Client: The target is ferredoxin: MSHENYQSIIETLHECMSTCNHCYDACLKEDNVKMMAQCIRLDRECADICAYLEQALGRGTPFVPELAQVCADICEACGTECKKHDHDHCQKCAEVCFKCAEECKKLAS
The starting nanobody is: QVQLVESGGGLVQAGGSLRLSCAASESLSSILWMGWFRQAPGPEREFVATIDADDGSTYYRNSVKGRFTISRDNAKNTVYLQMNNMKPEDTAVYYCAAGAKDSSGRYYGPDYWGQGTQVTVSS

In silico complex, binder last:
Amino acid sequence: MSHENYQSIIETLHECMSTCNHCYDACLKEDNVKMMAQCIRLDRECADICAYLEQALGRGTPFVPELAQVCADICEACGTECKKHDHDHCQKCAEVCFKCAEECKKLAS
Amino acid sequence: QVQLVESGGGLVQAGGSLRLSCAASESLSSILWMGWFRQAPGPEREFVATIDADDGSTYYRNSVKGRFTISRDNAKNTVYLQMNNMKPEDTAVYYCAAGAKDSSGRYYGPDYWGQGTQVTVSS
């Protein structure tokens, strides 16, 4: 597959990475950081895997289905946890993570 | 389905006290923290206090430290929020919440919510 076939998911991965990093930082500023602990952990995991997959797609990785499945699983977990928190940054992160997970599932199939 | 039932809300004058209670309708095998959140007219439900089931550790929103005390009756699976020296900015709907922790002690977000109880502090 060519790089043109990945342009839409690369944009989604970049948005997800950026949104998860913002949510990560915002969670650390909340009054009860301990309550945010799983959201913080999953934001970092999700941002890292989205960044890696974007780069791997640009390099023509032979491991697209495997990497996309891992990314989808992590994004789903991040979205599920973030959705539990009634903060604007968590709700936005959850929306973007679920969108990214859906796109990665299509790529993995 | 676990239900959390709050009681003890009402009207209080500034400087006064109220005590909220929250009872779980049945035992929860995975509950590792219980606590309180509140929502004033505005965008977000904010954390107030939590207490851990395993060691009784407590955590408070900074604006309520020294005025509010959370406690738990393990036999009744009930948590209490003693609210002293109340201020008009404490006016909100107070929600009981509960959730889990992972094996490393990291909190998951609330999995269970009560229906809420109104607390109003008049000046």
Where do they meet?

Consultant: The site has two mostly helical stretches of the target, one from Asp31 to Arg41 and the other from Glu81 to Asp88. The nanobody reaches them mainly through CDR3 and its framework. Numbering is sequential along each chain, with no antibody scheme. All structures and outcomes here are computed predictions, unverified by experiment.

Client: Is binding preserved, improved, or reduced following L32Y, R106L and Y107L?

Consultant: Greatly reduced, in the prediction. Binder Arg106 lies against target Ala37, Gln38 and Arg41, and Tyr107 against target Lys34 and Met35, while binder Leu32 has no steady partner. The variant cannot be placed reliably, so the starting design remains the parent, the one we build on.

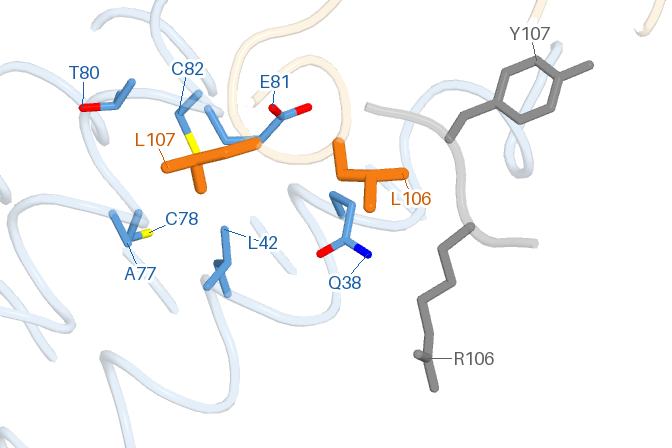
Y107L and R106L are overlaid on the parent's pose near target Gln38 and Glu81, with old side chains gray, new ones orange and target residues blue. In every panel, a dashed line is a polar contact in that particular model; the discussion ignores those that don't recur across predictions.

Client: How's binding affected by R106M and D111L?

Consultant: Very negatively, as modelled. Leucine cannot keep binder Asp111's salt bridge to target Lys84. That may contribute, but no dependable structure shows it.

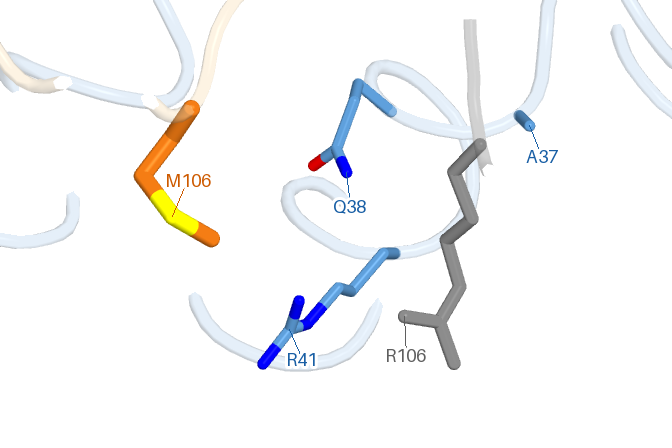
R106M is overlaid near target Ala37, Gln38 and Arg41.

Client: Would a variant with just L32Y and Y107L lose its grip?

Consultant: Yes, its predicted grip loosens sharply, with no clear binding position. Keeping binder Arg106 therefore doesn't rescue these two mutations.

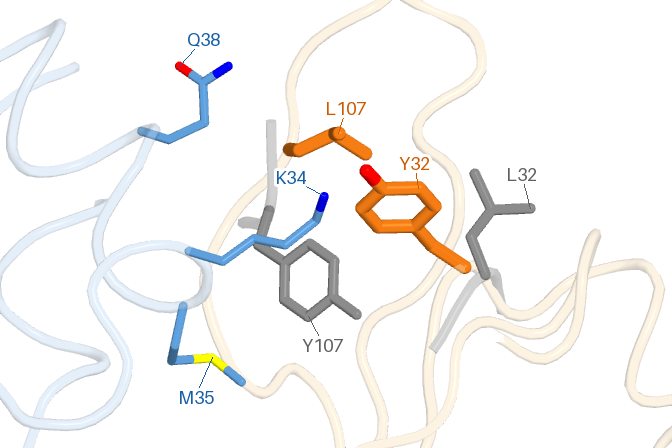
Y107L and L32Y are overlaid near target Lys34, Met35 and Gln38.

Client: Is binding preserved, improved, or reduced with Y59W and Y107L?

Consultant: Predicted binding is much reduced. Both original tyrosines touch target Lys34, so this step reshapes two of its partners at once. Where the replacements sit is uncertain.

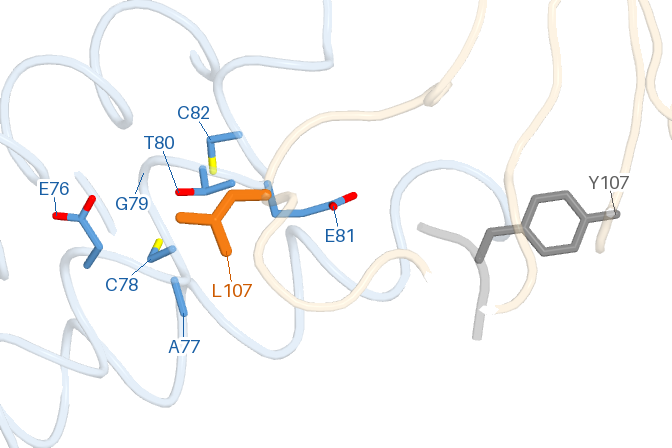
Y107L is overlaid near target Ala77, Thr80 and Glu81.

Client: How do A53L and Y108T affect binding?

Consultant: Negatively, by prediction. Binder position 53 has no steady contact either way. Binder Tyr108 spans target Gln38 and Glu81, whereas the shorter threonine reaches only Gln38. New contacts elsewhere, including hydrogen bonds to target Asn32 and His85, apparently don't compensate.

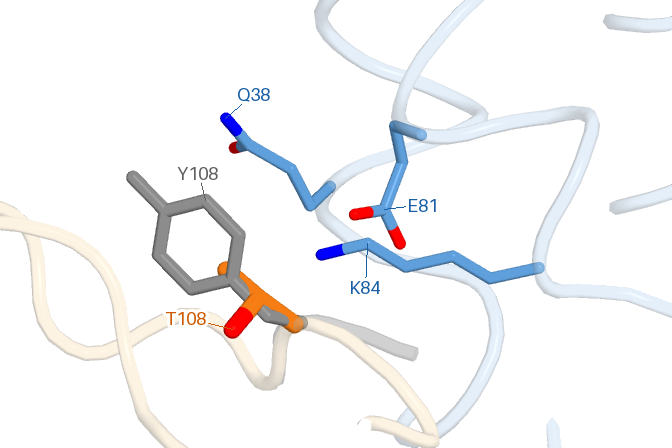
Y108T is shown with target Gln38, Glu81 and Lys84.

Client: Would W33S, D102L and R106F loosen the grip?

Consultant: Yes, the modelled grip loosens greatly. In the parent, Trp33 covers target Met35 and Asp102 hydrogen-bonds to target Gln38. Serine offers little nonpolar surface and leucine's side chain cannot hydrogen-bond, but without a trustworthy pose, neither can be singled out.

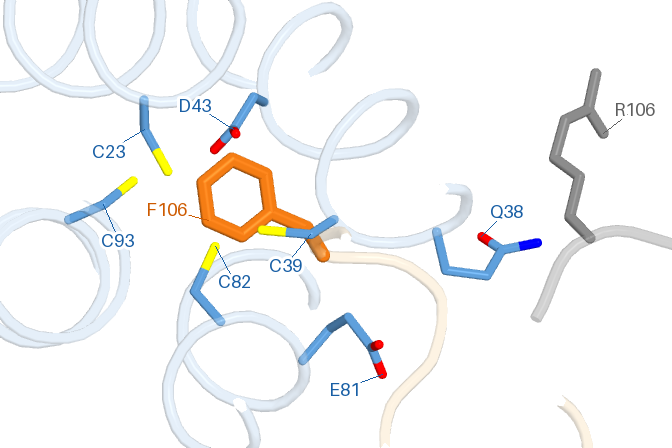
R106F is overlaid near target Gln38, Cys39 and Glu81.

Client: Do D52R and R106Y preserve, improve, or reduce binding?

Consultant: They are expected to reduce it heavily. Binder Asp52 has no steady contact to lose, and the variant's placement is unresolved, leaving the cause open.

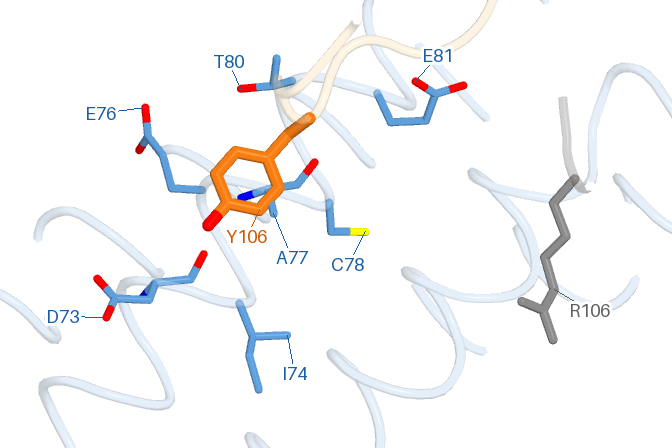
R106Y is overlaid near target Ala77, Thr80 and Glu81.

Client: How's binding affected by G105D, Y107T and G109A?

Consultant: Very negatively, the prediction says, with no settled pose. Binder Gly105 only grazes target Lys34, but Gly109's backbone hydrogen-bonds to target Glu81. Glycine permits backbone shapes that other residues resist, so these replacements might distort CDR3.

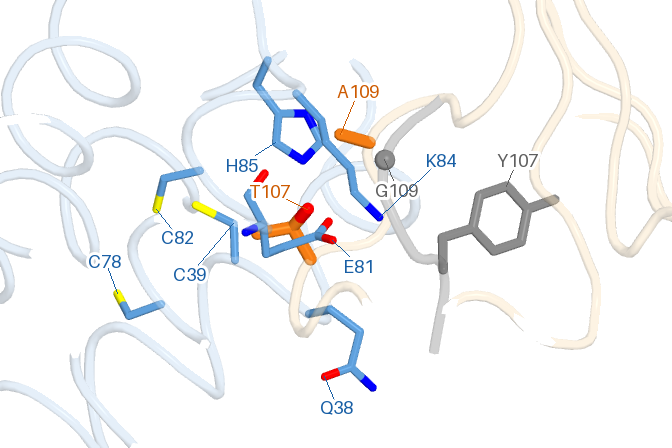
Y107T and G109A are overlaid near target Gln38, Glu81 and Lys84.

Client: If the variant with Y59W and R106L were made, would it lose grip?

Consultant: No, its predicted grip tightens, and it becomes the parent. Binder Trp59 still rests against target Lys34. Leu106 keeps contact with target Gln38 and Arg41 without setting a positive charge beside that arginine, plausibly easing repulsion. Binder Asn62 gains a hydrogen bond to target Asp31, though framework contacts with target Met35 and His87 are lost. The credit belongs to the pair.

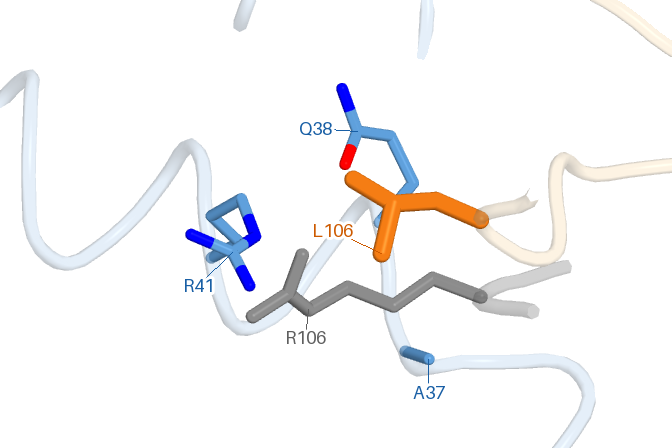
R106L is shown with target Ala37, Gln38 and Arg41.

Client: On that parent, is binding preserved, improved, or reduced following A53L and Y107L?

Consultant: Greatly reduced, as computed. Binder Tyr107 holds target Lys34, Met35 and the Gln38 backbone, but Leu107 lands by target Glu81. Binder Tyr108 takes over Lys34 and Met35, suggesting a shifted loop, while Leu53 finds no steady partner.

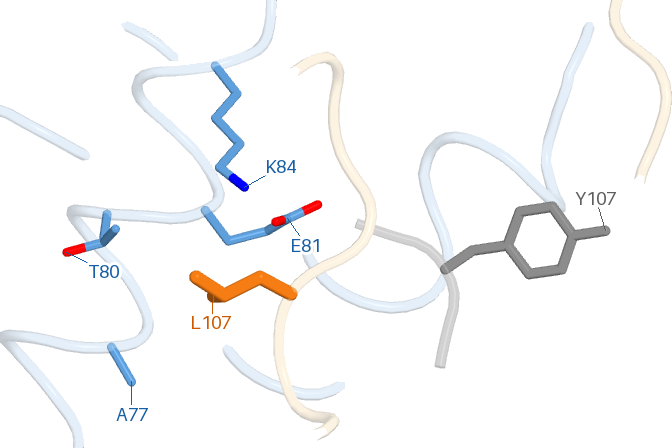
Y107L is shown near target Glu81 and Lys84, with the parent overlaid on the new pose.

Client: How's binding affected by L106R, Y107F and G109S?

Consultant: Very negatively, in the model. Arginine restores a like charge near target Arg41, phenylalanine lacks the hydroxyl that probably bonds to target Lys34, and serine may constrain the backbone by target Glu81. These are inferences, since no reliable pose emerges.

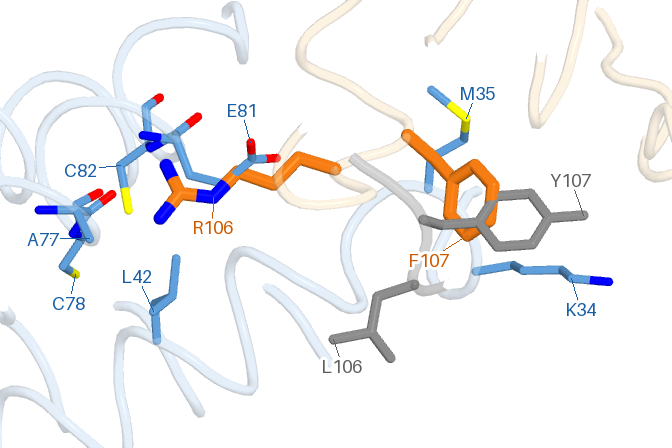
Y107F and L106R are overlaid near target Lys34, Met35 and Glu81.

Client: Would a variant with I31S, A53L and Y107L lose grip?

Consultant: No, its grip is predicted to tighten, making it the new parent. Binder Leu107 loses tyrosine's hydrogen bond to target Lys34 but still nestles against Lys34 and Met35, whose nonpolar stretches suit leucine, and keeps the backbone bond to target Gln38. Binder Phe37 and Phe47 join in around Met35, and binder Arg45 forms a salt bridge with target Asp86. Only I31S separates this from the earlier A53L and Y107L step, so it makes the difference here. Contacts don't explain why, as neither residue at that CDR1 position steadily touches the target.

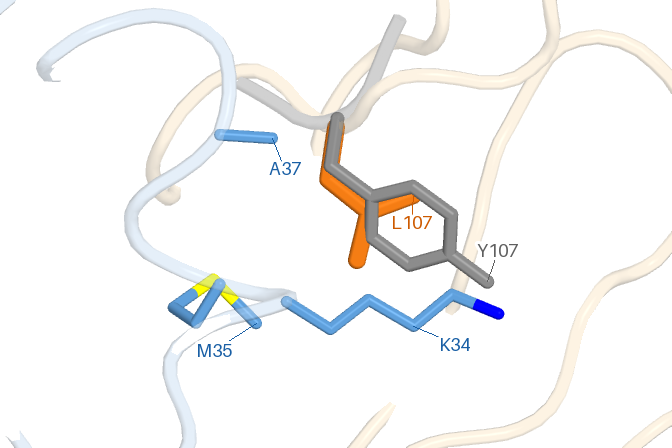
Y107L is shown with target Lys34, Met35 and Ala37.

Client: Is binding preserved, improved, or reduced after W33I, D102W and D111Q?

Consultant: Sharply reduced, by prediction, with no credible placement. The parent's Asp102 and Asp111 pair with target Arg41 and Lys84. This step removes both negative charges along with the ring against target Met35, and any of these could matter.

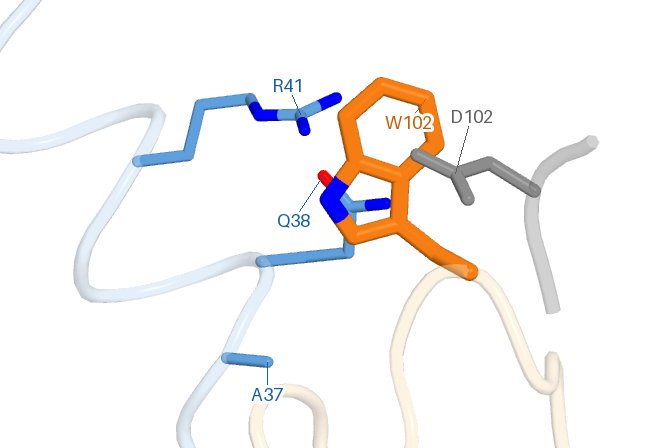
D102W is overlaid near target Ala37, Gln38 and Arg41.

Client: How do Y108R, G109L and D111F affect binding?

Consultant: Predicted binding suffers badly. The original residues engage target Gln38, Glu81 and Lys84. Crowding at the glycine position and a lost salt bridge are plausible causes, though the new contacts are uncertain.

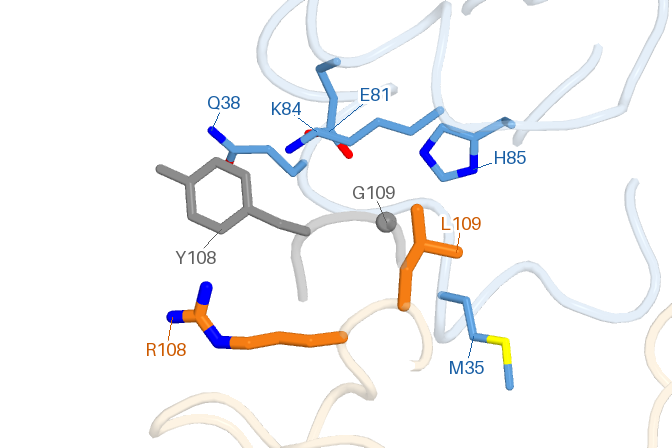
G109L and Y108R are shown with target Gln38, Glu81 and Lys84.

Client: Would reverting with W59Y, L106R and L107Y loosen the grip?

Consultant: Yes, the computed grip loosens. Binder Tyr59 lacks the hydrogen bond that tryptophan now makes to target Asn32, Arg106 again sits near the positive target Arg41, and binder Phe47 leaves target Met35. Binder Tyr107 keeps leucine's contacts, so the other two mutations seem likelier causes.

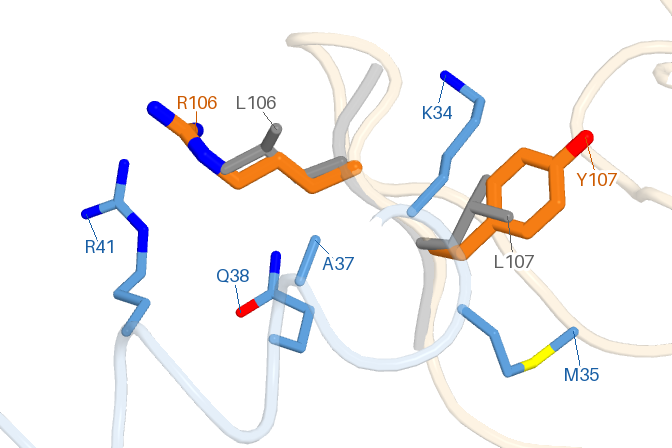
L107Y and L106R are shown with target Lys34, Met35 and Arg41.

Client: Is binding preserved, improved, or reduced following D102E and L106Q?

Consultant: Reduced, as modelled. Binder Glu102 keeps the bonds to target Gln38 and Arg41. Gln106 still touches target Ala37 and bonds to Gln38, as leucine does through its backbone. Beyond binder Phe47 leaving target Met35, the contacts explain little.

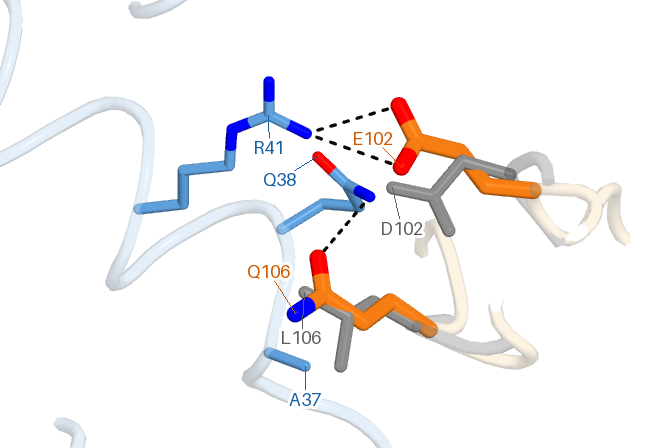
L106Q and D102E are shown with target Ala37, Gln38 and Arg41.

Client: How's binding affected by L106M and Y108V?

Consultant: Very negatively, in the prediction. Binder Met106 touches target Ala37 and Arg41, but binder positions 102 and 106 both lose their hydrogen bonds to target Gln38. Val108, like threonine earlier, misses target Glu81, suggesting that reach matters there.

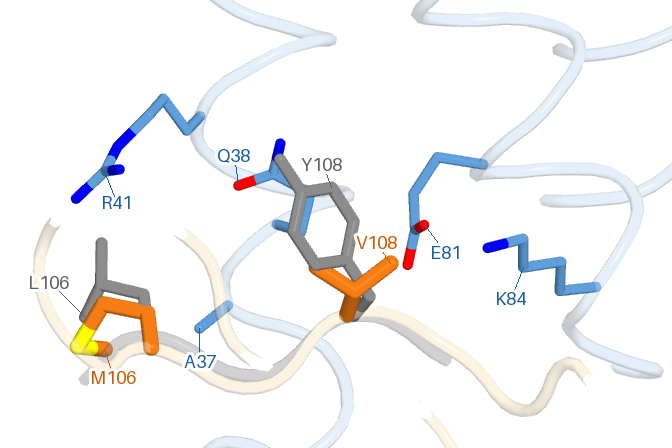
Y108V and L106M are shown with target Gln38, Arg41 and Glu81.

Client: Would a variant with Y108N and G109E lose grip?

Consultant: Yes, its expected grip loosens greatly. Asparagine removes the ring spanning target Gln38 and Glu81, and glutamate could repel Glu81, although no firm pose confirms this.

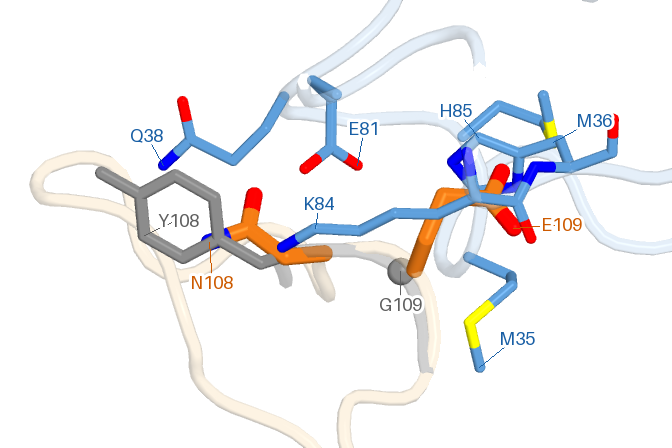
G109E and Y108N are overlaid near target Gln38, Glu81 and Lys84.

Client: Which design comes out best?

Consultant: The one carrying I31S, A53L, Y59W, R106L and Y107L. It is predicted to bind far better than the start, with moderate confidence in its interface: QVQLVESGGGLVQAGGSLRLSCAASESLSSSLWMGWFRQAPGPEREFVATIDLDDGSTWYRNSVKGRFTISRDNAKNTVYLQMNNMKPEDTAVYYCAAGAKDSSGLLYGPDYWGQGTQVTVSS

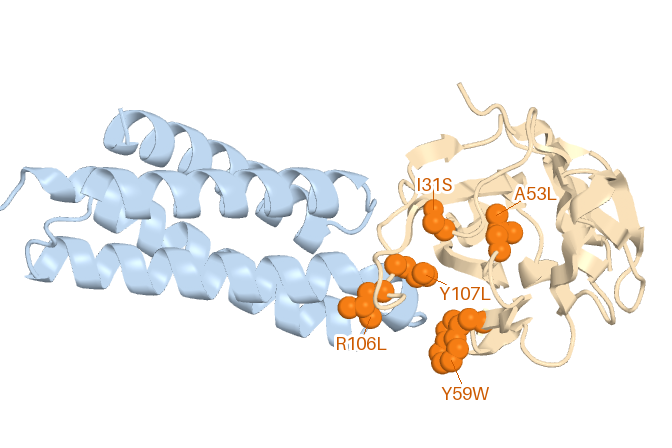
The final complex shows the target in pale blue, the binder in pale orange and the mutated side chains as orange spheres.

Client: What does this target want from a binder?

Consultant: The predictions favor a nonpolar cluster of binder Trp33, Phe37, Phe47 and Leu107 around target Met35, with Trp59 beside target Asn32 and Lys34. Leu107 is favored only alongside binder Ser31. They also favor complementary charges: binder Asp102, Asp111, Arg45 and Arg61 opposite target Arg41, Lys84, Asp86 and Asp31, respectively.

In CDR3, they favor uncharged Leu106, aromatic Tyr108 and small Gly109, with backbone bonds to target Gln38 and Glu81. They discourage a positive charge at binder position 106, shrinking Trp33 or Tyr108, enlarging Gly109 and neutralizing the two aspartates, though each of those lessons comes from combined mutations.